Biochemist: The target is a YkgJ family cysteine cluster protein from Dissulfurirhabdus thermomarina.

Target sequence: MTAPGHRPLLADYLALRGRVDALCRRIRERYGRFIACRRGCHDCCTELSVFPVEAAALADAFARMPPGPAREAVAAAGPGGCPLLVDGACALYEARPVICRTQGLPLLLDDAPSEAGAAPAVAFCPRNFRGVTDLAGDAVISLRRLNTALAAVNLRFAARCRPGRPFPDRIGIRSALRFRCAGGAGP

Starting binder: MARRIRVRRVSDGLTREEYFALVRASFERFRRRVARLSDEEQQRVAEAGFRQQEEFAEGRIDAPD

Structural biologist: All the structures and binding effects we discuss are computed predictions, not laboratory measurements.

Biochemist: The first candidate puts Q53→Y in the binder's second helix. What happens?

Structural biologist: It is expected to be a much stronger binder. The glutamine lies against target L23 and I141 and hydrogen-bonds to the backbone of V140 and S142. In a shifted pose, tyrosine meets target A15, L16 and R19, hydrogen-bonding to the arginine. A broad ring with a polar tip plausibly suits that mixed surface. This becomes the reference, the design we build on and compare with.

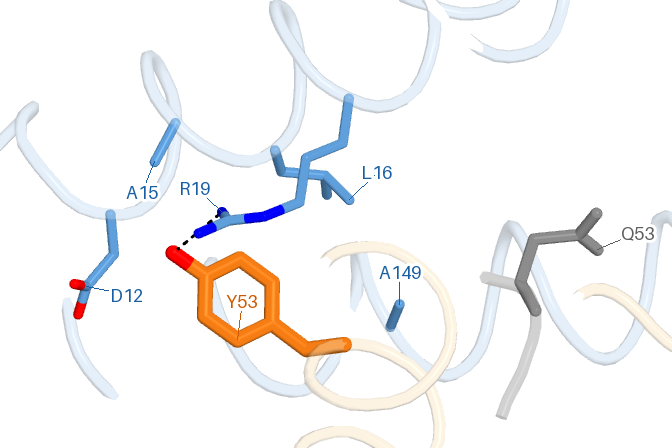
Q53→Y near target A15, L16 and R19, with the old binder overlaid on the new pose, the old side chain gray, the new one orange and target residues blue. The close-ups each come from a single predicted structure, whose polar contacts are dashed; the description keeps to bonds found in a majority of the models.

Biochemist: What about R16→F, in the first helix?

Structural biologist: The predicted effect is negative, so the reference stays. Phenylalanine rests against target D43, C44, C125 and P126 and removes a positive charge near R127, but gives up arginine's salt bridge to D43. That trade seems unfavorable in this pose.

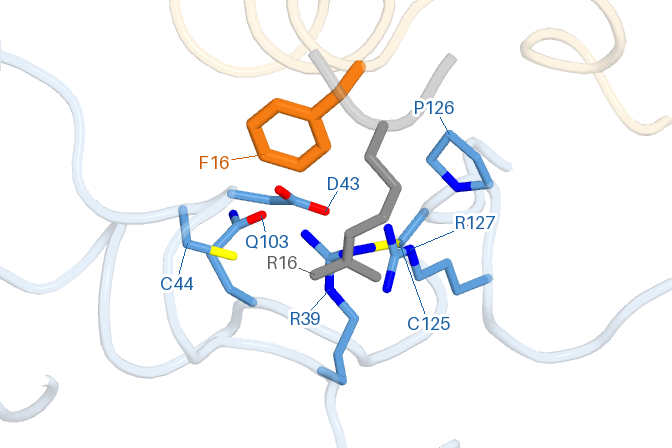
R16→F beside target D43, C44, C125, P126 and R127.

Biochemist: And S26→D + A46→V, one in each helix?

Structural biologist: This candidate is expected to be a stronger binder, and both mutations join the reference. Alanine hardly reaches the target, whereas valine fits against its D12, A152 and V153. Aspartate replaces a hydrogen bond to target D111 with a clash of like charges, so valine's packing looks the likelier benefit, though neither is tried alone. The pose also shifts, leaving binder Y53 against target L23, R145 and L146.

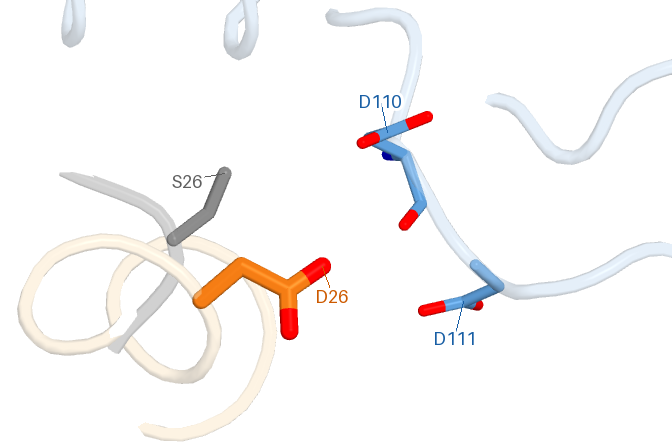
S26→D near target D110 and D111, with the old binder overlaid on the new pose.

Biochemist: How does R3→L fare, in the N-terminal loop?

Structural biologist: The predicted effect is strongly negative, and we discard it. Both residues make the same backbone hydrogen bond to target G137. Binder I5 and R9 lose some packing, but the contacts don't really explain so large a drop.

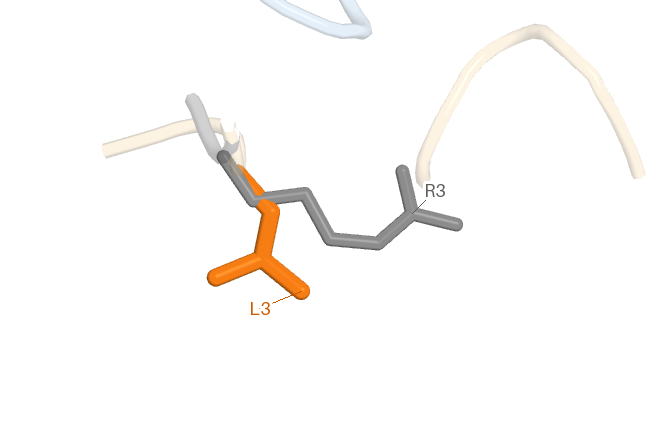
R3→L, with no target residue close enough to be drawn.

Biochemist: Take F56→D + G59→D, in the second helix and the loop after it.

Structural biologist: That is expected to be a far weaker binder, so neither is kept. Phenylalanine lies against target L23 and R145, while glycine only grazes target R26. Neither aspartate finds a lasting partner, despite those arginines. Losing the ring's nonpolar surface is a plausible cause, but the mutations can't be separated.

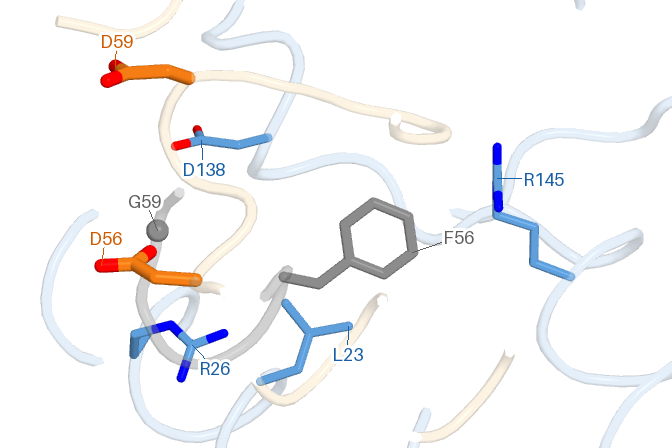
F56→D + G59→D with target L23, R26, D138 and R145.

Biochemist: What comes of V10→W + A57→F + D65→E?

Structural biologist: A large negative effect is predicted, and the reference stands. Tryptophan, in the extended N-terminal stretch, keeps valine's backbone bond to target V122 but trades A123 for L109 and A112. Phenylalanine leaves alanine's spot by target A22 and L23 for D138. The terminal glutamate gains a salt bridge to target R144. Bulk may be unwelcome at 10, at 57 or at both.

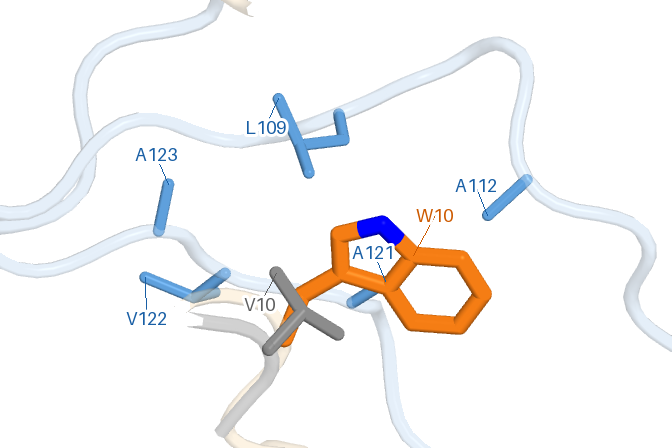
V10→W among target L109, A112, A121, V122 and A123.

Biochemist: And V7→D, in that same stretch?

Structural biologist: We expect a much weaker binder and leave it out. Valine nestles among target V122, F124, T133 and L135, with a backbone bond to T133. Aspartate loses all that and merely brushes target A119, while binder R8 loses its backbone bond to target P120. A charge probably cannot settle into this hydrophobic patch, loosening the neighboring backbone too.

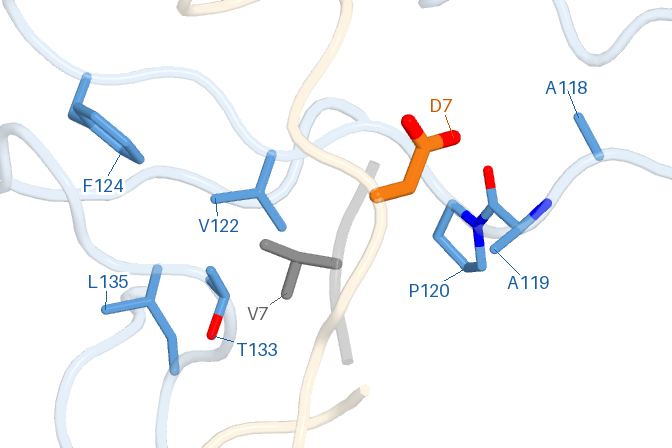
V7→D with target A119, V122, F124, T133 and L135.

Biochemist: What does V10→F do by itself?

Structural biologist: Its predicted effect is strongly negative, so valine stays. The backbone bond to target V122 survives, but the ring, like tryptophan's, leaves A123, reaching L109 and P113 instead. I infer that a compact side chain fits better here, although the contacts hardly account for the size of the loss.

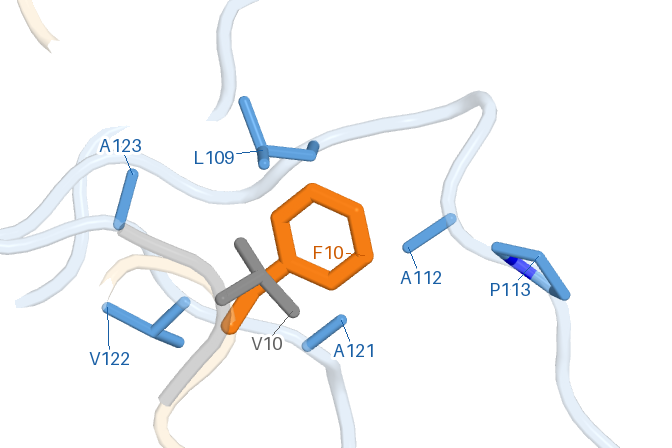
V10→F among target L109, P113, A121, V122 and A123.

Biochemist: How about V7→L + V10→S + R31→Q?

Structural biologist: This is expected to be a far weaker binder, and none carries forward. Leucine keeps valine's partners and adds target V132 and D134. Serine loses the packing against target A121 and the backbone bond to V122. In the first helix, glutamine swaps a salt bridge with target D169 for contact with F51. Either loss could matter, so leucine can't be judged separately.

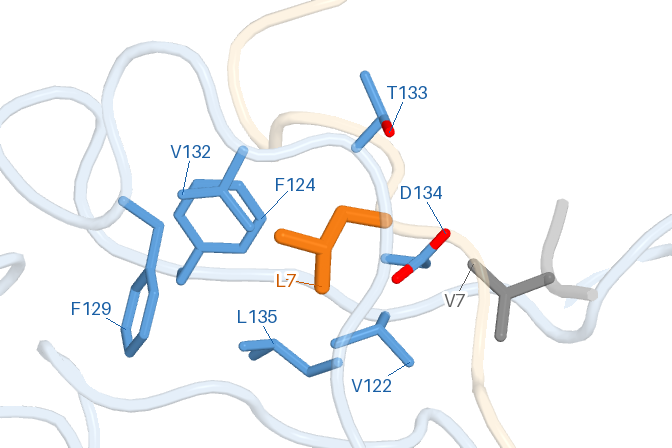
V7→L among target V122, F124, V132, T133, D134 and L135, with the old binder overlaid on the new pose.

Biochemist: What is the outcome of I5→M + A57→V?

Structural biologist: The predicted effect is negative, leaving the reference unchanged. In the short strand, methionine retains the backbone bond to target L135 and exchanges G137 for P120 and V140. Valine loses alanine's contact with target A22 and L23. That echoes phenylalanine at 57 and hints at limited room, without isolating the cause.

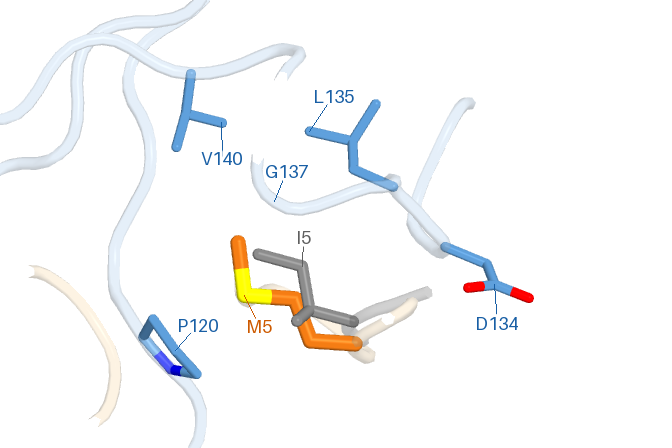
I5→M near target P120, L135, G137 and V140.

Biochemist: Now R16→F + D39→P?

Structural biologist: Predicted binding is essentially unchanged, and we keep the reference. Phenylalanine again lies against target D43, C44, C125 and P126, but in this pose the arginine it replaces has only packing and a backbone hydrogen bond with D43, perhaps leaving less to lose. Proline, in the second helix, forfeits salt bridges to target R156 and R160, while binder Q42 gains a hydrogen bond to R156. The effects may offset each other.

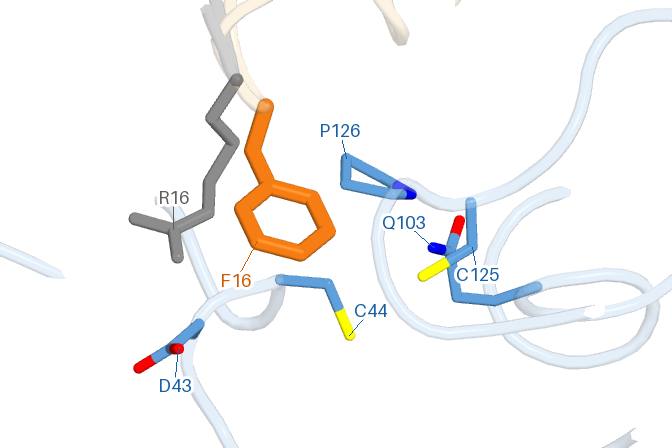
R16→F beside target D43, C44, C125 and P126.

Biochemist: Where does A2→R + R6→M + L22→F land?

Structural biologist: It is expected to be a much weaker binder and is set aside. The new arginine forms a salt bridge with target D138 but approaches the target's positive R30. Methionine settles against target T133 and D134, where arginine had little contact, and phenylalanine keeps leucine's partner, target L109. Binder I5, V7 and R9 each lose some packing, yet no clear culprit emerges.

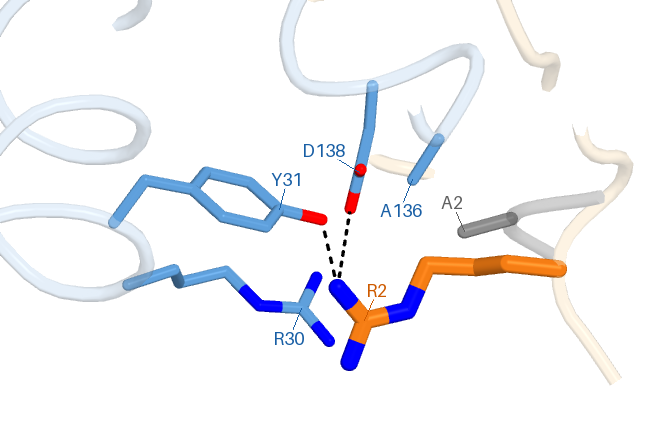
A2→R near target R30, Y31, A136 and D138.

Biochemist: And S11→T + A57→S + P64→Y?

Structural biologist: The predicted effect is positive, and all three enter the reference. Threonine preserves the contact with target A123 and the hydrogen bond to the F124 backbone, while serine stays against target A22 and L23. In the C-terminal tail, proline only skims target L108, but tyrosine spreads across L108, L135, A136, G137 and V140 and hydrogen-bonds to the L135 backbone. Covering that largely nonpolar patch could explain the gain, though tyrosine isn't tried alone.

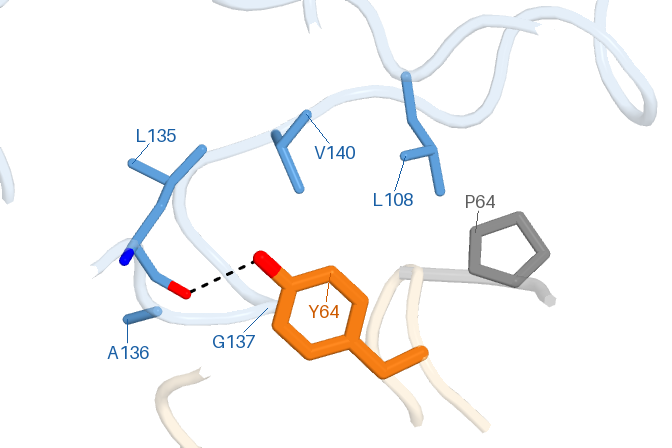
P64→Y against target L108, L135, A136, G137 and V140, with the old binder overlaid on the new pose.

Biochemist: What about F20→Y + F50→M, one per helix?

Structural biologist: The predicted effect is neutral, so both phenylalanines remain. Tyrosine keeps target L48, I99 and Q103, adding hydrogen bonds to Q103 and the C44 backbone. Methionine covers the same target D12, A15, L16 and R19 as before. Preserved packing may be what counts, since the added bonds bring no evident net benefit.

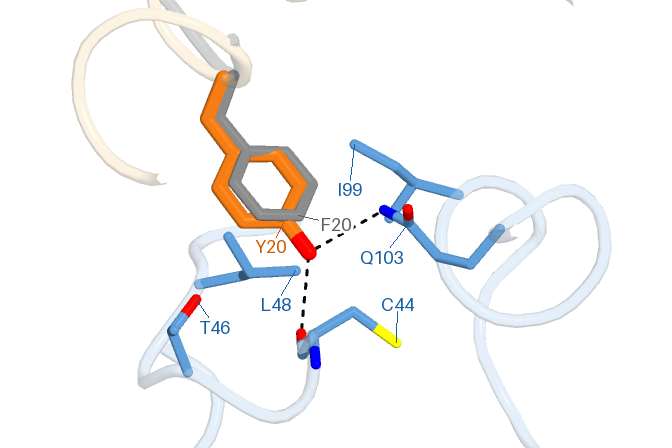
F20→Y among target C44, L48, I99 and Q103.

Biochemist: How does R8→F + F20→V + A35→M do?

Structural biologist: We expect a far weaker binder and keep none of them. The pose shifts, and position 8 exchanges its backbone bonds with target P120 and V122 for one with L135, as binder R3 and R4 lose their hydrogen bonds. Valine leaves target L48, I99 and Q103 for C44. Methionine, in the first helix, reaches target F51 and P52, where alanine only grazed L155. The displaced N-terminal stretch and the missing ring at 20 are both plausible causes.

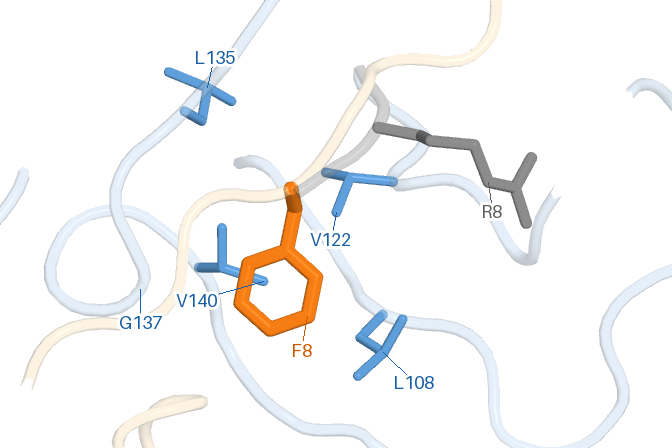
R8→F near target L108, V122, L135 and G137, with the old binder overlaid on the new pose.

Biochemist: And Y64→F, which removes a hydroxyl?

Structural biologist: It is expected to bind about equally well, and tyrosine stays. The hydrogen bond to target L135 disappears, but the ring still lies against L108, G137 and V140 and picks up P120. That suggests the hydroxyl is dispensable.

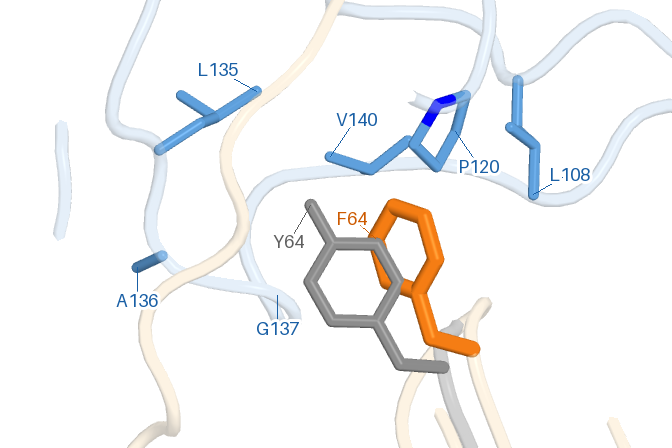
Y64→F near target L108, P120, L135, G137 and V140.

Biochemist: What follows from F20→L + R24→E + Y53→Q?

Structural biologist: A weaker binder is expected, so the reference holds. Leucine loses target L48 and I99 and scarcely reaches Q103. Glutamate removes a like-charge approach to target R170 but forms no salt bridge. Glutamine keeps target L23 and R145 while trading L146 for I141, and binder F50 loses target D12 and A15. Removing the rings probably outweighs any electrostatic relief.

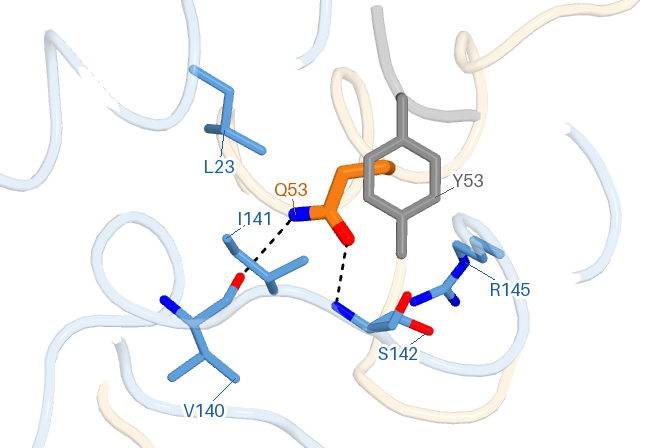
Y53→Q near target L23, V140, I141, S142 and R145, with the old binder overlaid on the new pose.

Biochemist: And T11→L + E58→Q?

Structural biologist: The predicted effect is negative, and neither is adopted. Leucine touches target F124 but loses A123 and the hydrogen bond to the F124 backbone, which both serine and threonine provide. Position 58 remains only marginally in touch with target R26, so the missing hydroxyl at 11 is the likelier explanation.

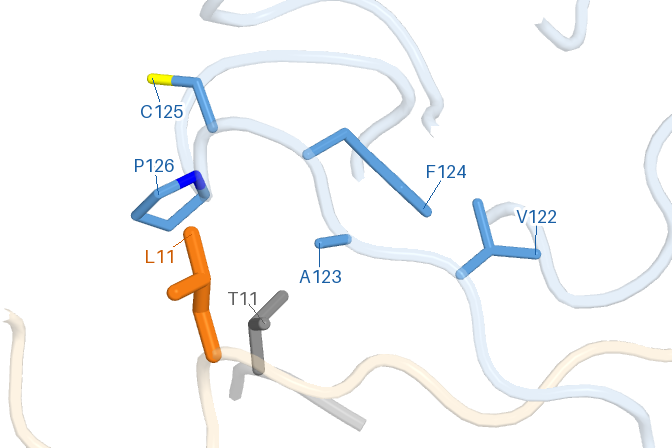
T11→L beside target V122, A123, F124 and C125.

Biochemist: Which design is best overall?

Structural biologist: The one carrying S11→T + S26→D + A46→V + Q53→Y + A57→S + P64→Y. It is expected to be a much stronger binder than the start, with a confidently predicted interface.

Final binder: MARRIRVRRVTDGLTREEYFALVRADFERFRRRVARLSDEEQQRVVEAGFRQYEEFSEGRIDAYD

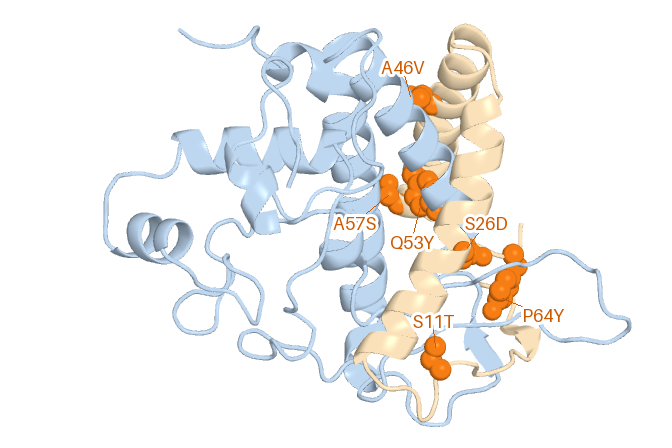
The whole final complex, with the target pale blue, the binder pale orange and the side chains that differ from the start as orange spheres.

Biochemist: So what does this target want from a binder?

Structural biologist: The predictions favor an extended N-terminal stretch whose backbone pairs with target P120, V122, T133, L135 and G137. Along it, they favor a hydrophobic residue at binder position 7, compact valine at 10 and a small hydroxyl side chain at 11. Arginine at 3 is also preferred over leucine, for unclear reasons.

On the helices, the clearest preference is tyrosine over glutamine at 53, ending up against target L23, R145 and L146. Evidence from combined mutations supports an aromatic ring at 20 for target L48, I99 and Q103, valine at 46 for A152 and V153, phenylalanine or methionine at 50 for A15 and L16, phenylalanine at 56 for L23 and R145, and alanine or serine at 57. In the tail, either aromatic tried at 64 covers target L108 and V140.

The predictions argue against a negative charge at 7, large rings at 10 and, less certainly, aspartate at 56, smaller side chains at 20 or bulk at 57. Extra hydrogen bonds and salt bridges bring no dependable predicted gain, so preserve the backbone pairing and close nonpolar fit first.